# Side-chain chemistry of a minibinder against a TIGR03067 domain

A binder for this site on the TIGR03067 domain-containing protein from Opitutaceae must reconcile different kinds of chemistry. Nonpolar side chains lie among charged ones and glycine-containing loops, so burying hydrophobic surface risks stranding polar groups without partners. The 66-residue minibinder examined here approaches the site with its second and third helices and their connecting loop.

Target sequence: MEKNHPLPEIEGNWQVIRAELGGQPMPADAAEHVELRFSAQNYEVRFGAEATDEGTYQIDQKAPFLEIAMTGMKGVNEGKTIPGILQLKGDRLRICYALETEQAPSDFSAPAGTLNYLASYRRKP

Starting binder sequence: SLKEEVKREFEEMKRELRRRGPDDEKARAIIEVIEMLEAVIDNRPDRSPSTLRRLLRFVLRLAKAQ

Here is the predicted structure of the unmutated complex.
């Protein structure tokens, strides 16, 4: 069966190098435990050995940013579709999610008062 | 309020995580995540019960698995 993947370079394992949620930085020693995997049509978020969020993802080419929709199948976002924007450049990825709204964020910021989650990743070998 | 109930649950979970001892680095990291979430909750107008329940569920999964 032919696979149409608009951004196949996103597949792989990604280590959080910094993140921010609603104006609050993720502690560095917590960030080192957070990984994101994209495989085929699926994503998985792990904290250490624990899979905290699993589901499917779709990427859509929109201006000014690529958009991603994460649909939770198991874990903290089960039954939710989380919109976001992303940038991928080589072994660096950043994604900004809107955890409370149906619209993706308009920029890569996660200010206080929102529940936007901005994460920067490095690709793992 | 639901916010206060969630924060009370977070305190209970931090207490449970602290019982794992000072050398459990993952437990300490989870405590720091809980504290970050407490600050997020304090800095937003809270009108979303489903979001608070999602955050509570996230913490429960982390504490149970570790």
């Amino acid at each position: 069966m032919e696979k149409n993947h608009p951004l196949p370079e996103i597949e792989g394992n990604w280590q959080v190098i910094r993140a921010e949620l609603g104006g609050q930085p993720m502690p560095a020693d917590a960030a080192e435990h957070v990984e994101l995997r994209f495989s085929a049509q699926n994503y998985e978020v792990r904290f250490g050995a624990e899979a905290t969020d699993e589901g499917t993802y779709q990427i859509d080419q929109k201006a000014p940013f690529l958009e991603i929709a994460m649909t939770g199948m198991k874990g903290v976002n089960e039954g939710k579709t989380i919109p976001g924007i992303l940038q991928l450049k080589g072994d660096r990825l950043r994604i900004c999610y809107a955890l409370e709204t149906e619209q993706a964020p308009s920029d890569f910021s996660a200010p206080a008062g929102t529940l936007n989650y901005l994460a920067s990743y490095r690709r793992k070998p | 309020s639901l916010k206060e109930e969630v924060k009370r649950e977070f305190e209970e979970m931090k207490r449970e995580l602290r019982r794992r001892g000072p050398d459990d680095e993952k437990a300490r990291a989870i405590i720091e995540v809980i504290e970050m979430l407490e600050a997020v909750i304090d800095n937003r107008p809270d009108r979303s019960p489903s979001t608070l329940r999602r955050l509570l569920r996230f913490v429960l999964r982390l504490a149970k698995a570790q």

Structures and outcomes alike are computed rather than measured, with each change judged from the predicted interface. Every variant is compared with the parent sequence, the best design up to that point. Residues belong to the binder unless identified as the target's.

## 1. Ala39 to Gly and Leu62 to Pro

Introduced into the parent sequence, these replacements produce a predicted loss in binding. Leu62 in helix 3 rests against target Phe47, whereas Pro62 only grazes target Glu50. In helix 2, Gly39 nearly gives up alanine's contact with target Gln24. Both new residues tend to destabilize helices, which may compound the lost packing.

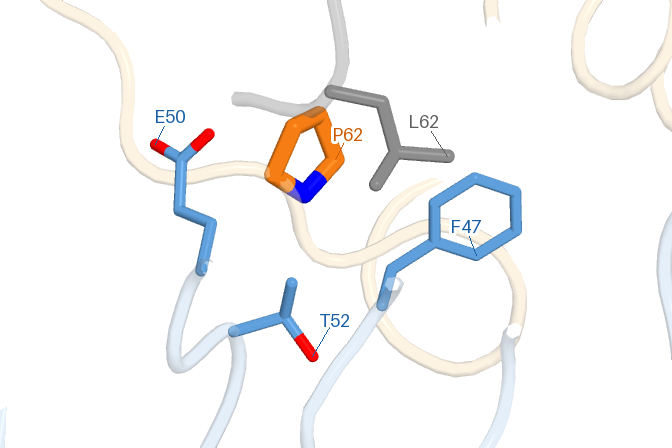
Leu62 to Pro near target Phe47, Glu50 and Thr52, with the old side chain gray, the new one orange and target residues blue. Only one of the repeated predictions is pictured each time, with dashes for its possible hydrogen bonds; the description keeps to bonds found in a majority of the models.

## 2. Met36 to Trp and Ala39 to Lys

When these replacements enter helix 2, predicted binding improves. Trp36 keeps methionine's contacts with target Pro25, Met26 and Pro27, extends to target Leu21 and Gln24, and hydrogen-bonds to the backbone of target Gln24 and Pro25. Lys39, like alanine, lies against target Gln24. The indole, a broad nonpolar surface with a hydrogen-bond donor, plausibly suits this loop, although its contribution is not isolated. Both replacements are carried forward.

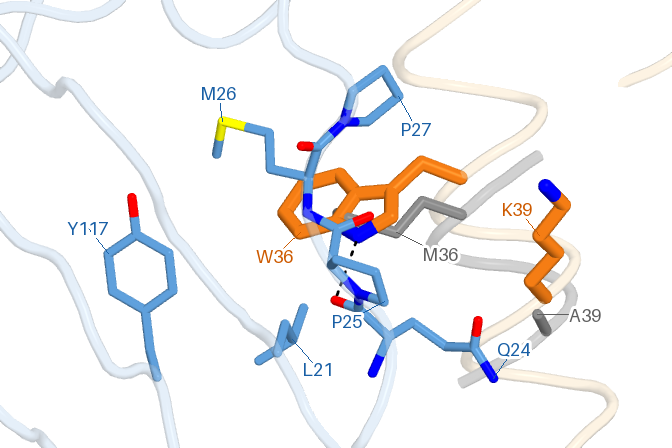
Met36 to Trp and Ala39 to Lys beside target Leu21 and the Gln24–Pro27 stretch.

## 3. Lys39 to Arg and Val40 to Ile

There is reason to expect that this conservative pair makes binding weaker. Both positions keep their partners, target Gln24 and, for residue 40, also target Leu21. However, Arg47 in the binder's loop loses its hydrogen bonds to the backbone of target Ala112 and Thr114. The bulkier side chains may shift the binder slightly.

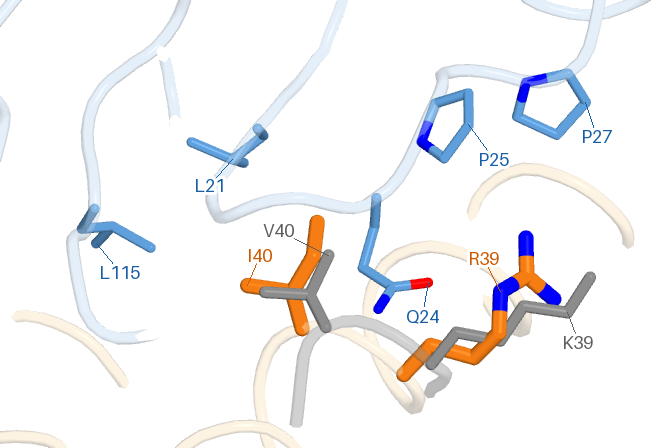
Val40 to Ile and Lys39 to Arg near target Leu21 and Gln24.

## 4. Glu32 to Gln and Leu55 to Gln

With these replacements, modelled binding weakens. Gln32 in helix 2 exchanges a like-charge encounter with target Asp29 for a hydrogen bond, which appears favorable. Position 55 in helix 3 makes little target contact either way. Asn43 and Arg44 lose bonds to the target backbone, perhaps because a polar Gln55 supports the binder's fold less well than leucine.

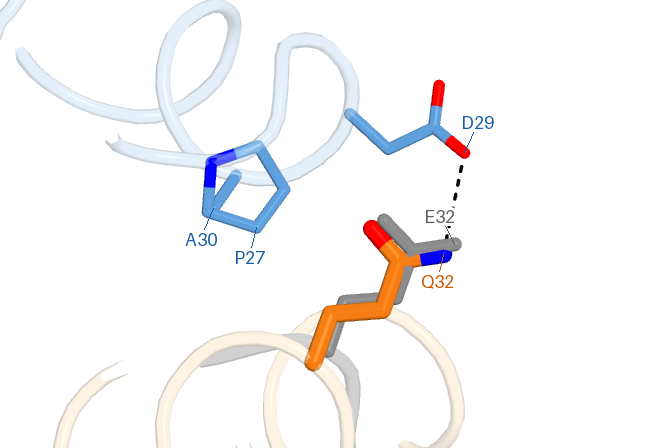
Glu32 to Gln beside target Pro27, Asp29 and Ala30.

## 5. Arg44 to Gln and Leu62 to Lys

The probable effect of this pair is a large impairment of binding. Arg44, in the loop, lies along target Ala112 and Gly113 and bonds to the latter's backbone; the shorter Gln44 bonds to target Thr114 instead. Lys62 abandons target Phe47 for target Glu50. Each replacement removes existing packing, so either could account for the decline.

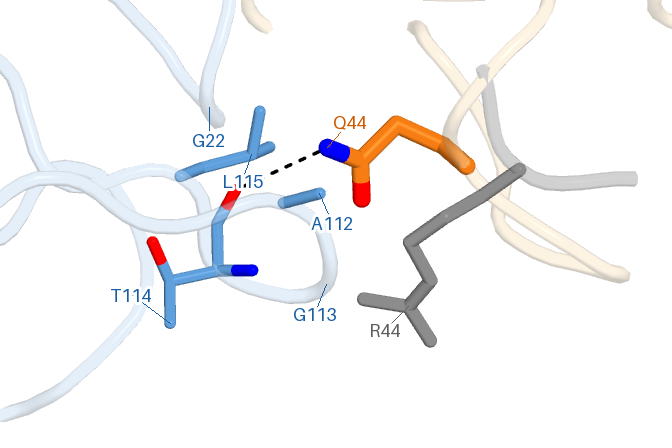
Arg44 to Gln beside target Ala112, Gly113 and Thr114.

## 6. Lys39 to Glu and Arg54 to Phe

Placed in the parent sequence, these replacements produce a large predicted loss in binding. Arg54 in helix 3 hydrogen-bonds to the backbone of target Leu99, despite the nearby positive charge of target Lys80. Phe54 still touches that leucine, but its ring cannot supply the bond. Glu39 retains contact with target Gln24, though its reversed charge may also contribute.

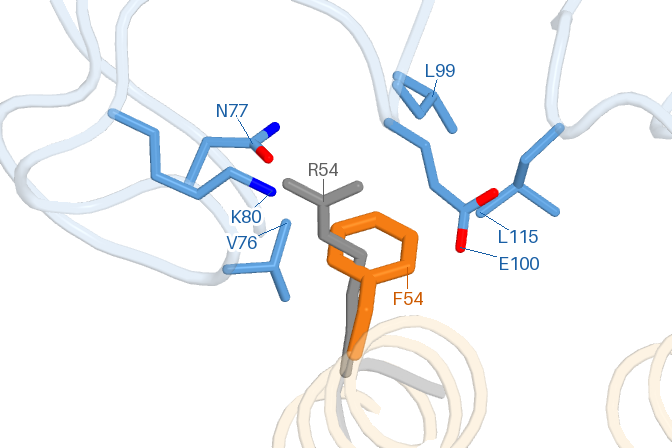
Arg54 to Phe among target Asn77, Lys80 and Leu99.

## 7. Glu25 to Lys and Val33 to Thr

When these replacements are made in helix 2, computed binding improves. Residue 25 has no stable target contact in either form. Val33 presses against target Phe47, while the similarly shaped but more polar Thr33 only brushes it and target Ala30. The contacts do not explain the gain. Both replacements join the parent sequence.

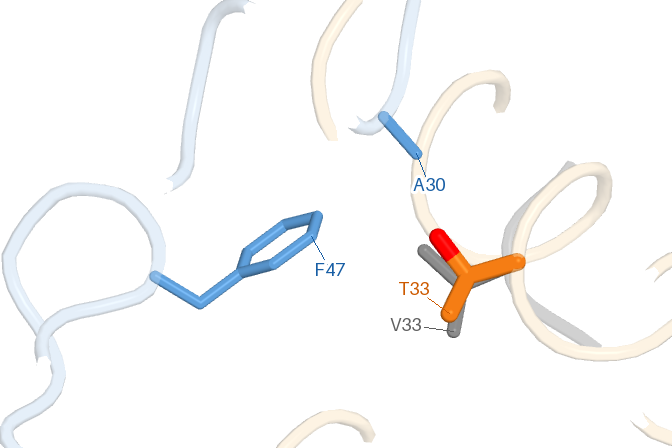
Val33 to Thr near target Ala30 and Phe47.

## 8. Ala29 to Gly and Arg57 to Lys

These replacements are expected to make binding weaker. Ala29 in helix 2 sits against target His33, a contact that glycine scarcely maintains. In helix 3, Lys57 moves arginine's backbone hydrogen bond from target Val76 to target Gly75. Since that bond is merely relocated, the missing methyl group and glycine's flexibility seem the likelier causes.

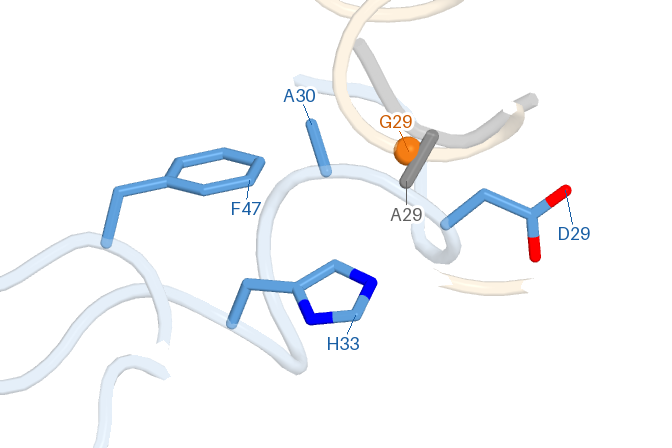
Ala29 to Gly near target Asp29, Ala30, His33 and Phe47.

## 9. Ser50 to Asp and Leu62 to Ala

With these helix 3 replacements, predicted binding holds steady. Ser50 hardly reaches target Lys80, whereas Asp50 forms a salt bridge with it. Ala62, unlike proline or lysine, preserves the contact with target Phe47. A small nonpolar residue may therefore suffice, unless the new bridge masks a cost. Neither replacement is retained.

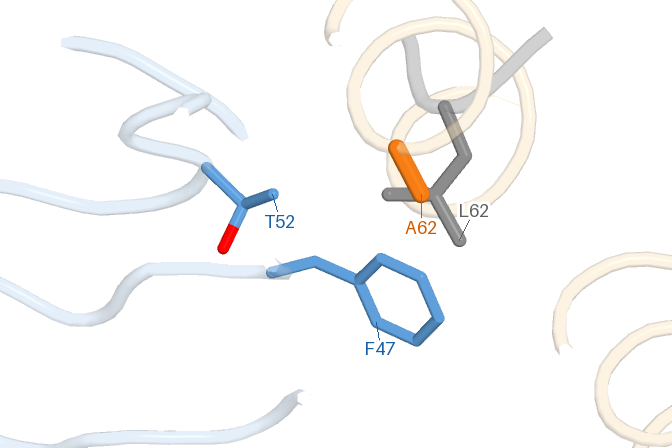
Leu62 to Ala near target Phe47 and Thr52.

## 10. Thr33 to Ile and Arg61 to Tyr

The likely result of this pair is severely impaired binding. Ile33 makes fuller contact with target Ala30 and Phe47. In helix 3, Tyr61 adds contact with target Val76 but forfeits arginine's hydrogen bond to the backbone of target Ala51. Asn43 and Arg47 also lose bonds to the target backbone, suggesting that the added bulk displaces the binder.

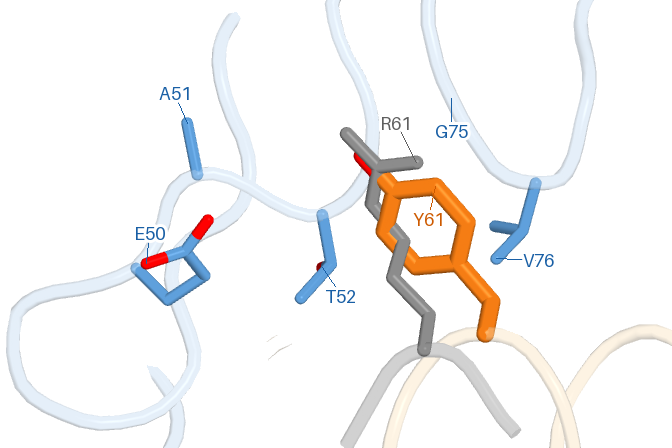
Arg61 to Tyr near target Ala51, Thr52, Gly75 and Val76.

## 11. Lys39 to Leu and Val40 to Thr

Introduced together, these replacements produce a large computed loss in binding. Leu39 keeps the contact with target Gln24. Thr40 gains a hydrogen bond to the backbone of target Leu21 but loses valine's contact with target Gln24. Since the isoleucine variant also declined, position 40 may need both valine's size and its nonpolar character.

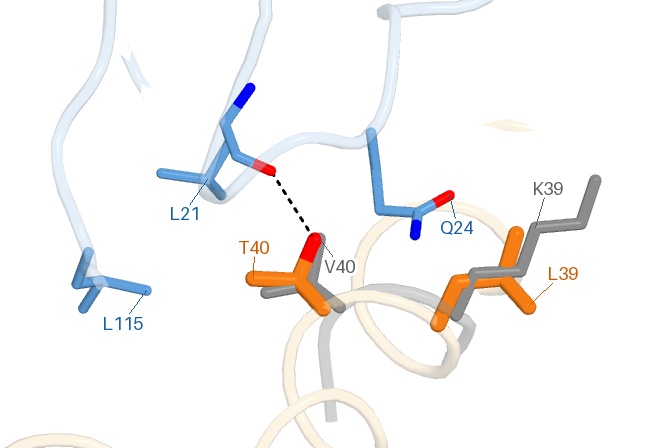
Val40 to Thr and Lys39 to Leu near target Leu21 and Gln24.

## 12. Phe58 to Tyr and Lys64 to Arg

When helix 3 receives these replacements, modelled binding improves. Phe58 touches target Thr52 and Val76, while Tyr58 keeps only the threonine. Residue 64 makes no lasting target contact before or after. A hydroxyl could suit a partly exposed ring, but no new contact accounts for the improvement. Both replacements are carried forward.

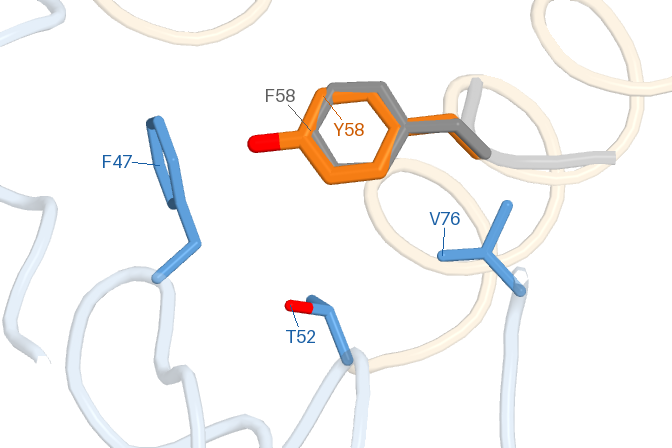
Phe58 to Tyr near target Phe47, Thr52 and Val76.

## 13. Arg57 to Lys and Arg61 to Leu

There is reason to expect that this pair leaves binding neither stronger nor weaker. Leu61 surrenders arginine's salt bridge to target Glu50 and its backbone bond to target Ala51, settling against target Gly75 and Val76. Lys57 stays against that valine and bonds to the glycine's backbone. The new contacts may offset those lost. The parent sequence stands.

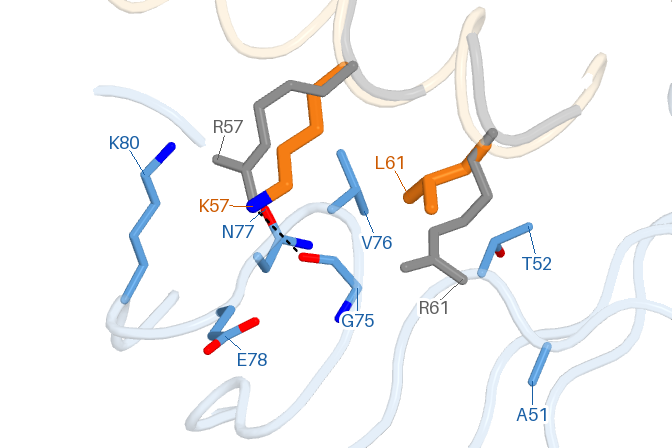
Arg61 to Leu and Arg57 to Lys near target Ala51, Thr52, Gly75 and Val76.

## 14. Trp36 to Arg and Tyr58 to Trp

With these replacements, predicted binding weakens sharply. No reliable bound arrangement emerges, so the new contacts are unknown. Arg36 removes the indole that spans target Leu21 and Gln24 through Pro27, while Trp58 enlarges the ring beside target Thr52. Lost packing, crowding or both could be responsible.

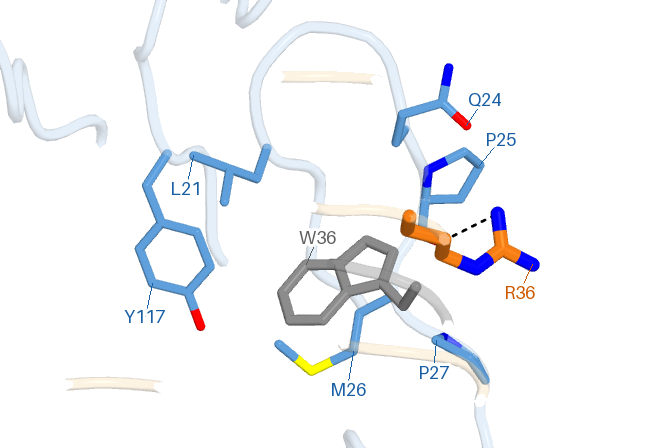
Trp36 to Arg near target Leu21 and the Gln24–Pro27 stretch.

## 15. Lys26 to Val and Arg61 to Leu

This pair probably makes no net difference to binding. Residue 26 in helix 2 remains peripheral, skimming target His33 and, as valine, also target Phe47. Leu61 again trades polar bonds for contact with target Gly75 and Val76. A second neutral result suggests that the salt bridge to target Glu50 is replaceable. Neither replacement is kept.

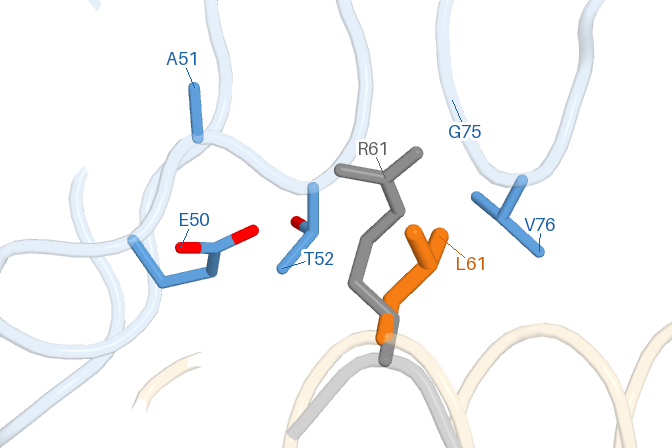
Arg61 to Leu near target Glu50, Ala51, Gly75 and Val76.

## 16. Val40 to Arg and Tyr58 to Asp

Introduced into the parent sequence, these replacements produce a large predicted loss in binding. The complex cannot be modelled with confidence. Arg40 puts a long, charged chain where valine meets target Leu21 and Gln24, and Asp58 removes the ring from target Thr52. Either change could disrupt packing by putting a charge in a nonpolar residue's place.

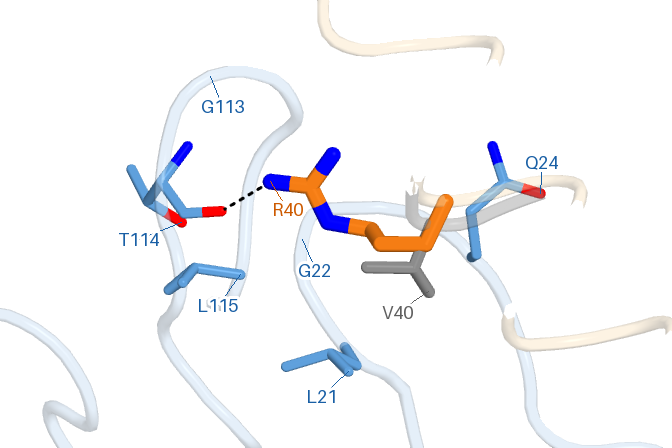
Val40 to Arg near target Leu21, Gly22 and Gln24.

## 17. Lys39 to Ala and Arg57 to Glu

When these replacements are introduced, computed binding holds steady. Ala39 still meets target Gln24. Glu57 still meets target Val76 and removes the like-charge pairing with target Lys80, although Arg61 loses its polar bonds. Tolerance of alanine suggests that Trp36 supplied most of the gain in variant 2. The parent sequence is unchanged.

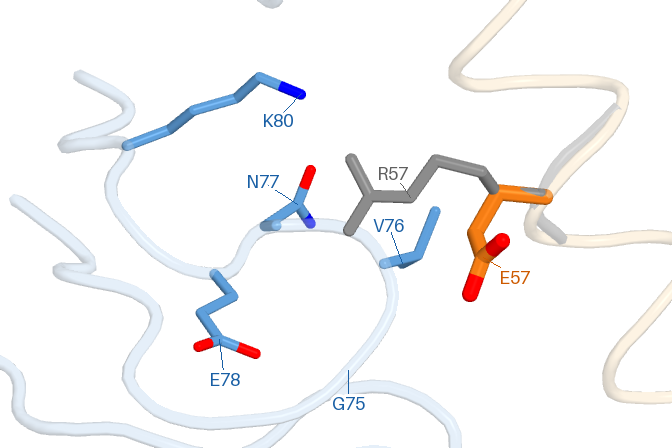
Arg57 to Glu near target Gly75, Val76 and Lys80.

## What the target wants from a binder

The best design is variant 12, with a confidently modelled interface and predicted binding far better than at the start. It carries Glu25 to Lys, Val33 to Thr, Met36 to Trp, Ala39 to Lys, Phe58 to Tyr and Lys64 to Arg.

Final binder sequence: SLKEEVKREFEEMKRELRRRGPDDKKARAIIETIEWLEKVIDNRPDRSPSTLRRLLRYVLRLARAQ

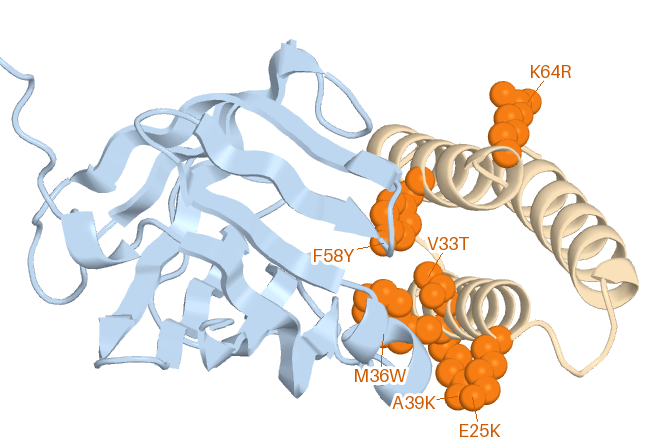
The whole final complex, with the target pale blue, the binder pale orange and side chains that differ from the start as orange spheres.

Because replacements came in pairs, individual preferences remain inferences. In helix 2, the predictions favor Trp36 across the target's Gln24–Pro27 loop, compact nonpolar Val40 against target Leu21, Ala29 against target His33, and threonine at 33. They also favor retaining donors to the target backbone: Asn43 to target Gly22, Arg44 and Arg47 to the target's Ala112–Thr114 loop, and Arg54 to target Leu99. In helix 3, they favor Tyr58 against target Thr52 and leucine or alanine at 62, which joins Ile30 against target Phe47.

Position 57 appears to tolerate either charge, position 61 arginine or leucine, and position 39 lysine or alanine. The predictions discourage glycine or proline in the contacting helices, charges at 36, 40, 58 or 62, extra bulk at 33 or 40, and aromatic rings in place of Arg54 or Arg61. An added salt bridge or hydrogen bond does not by itself ensure better predicted binding.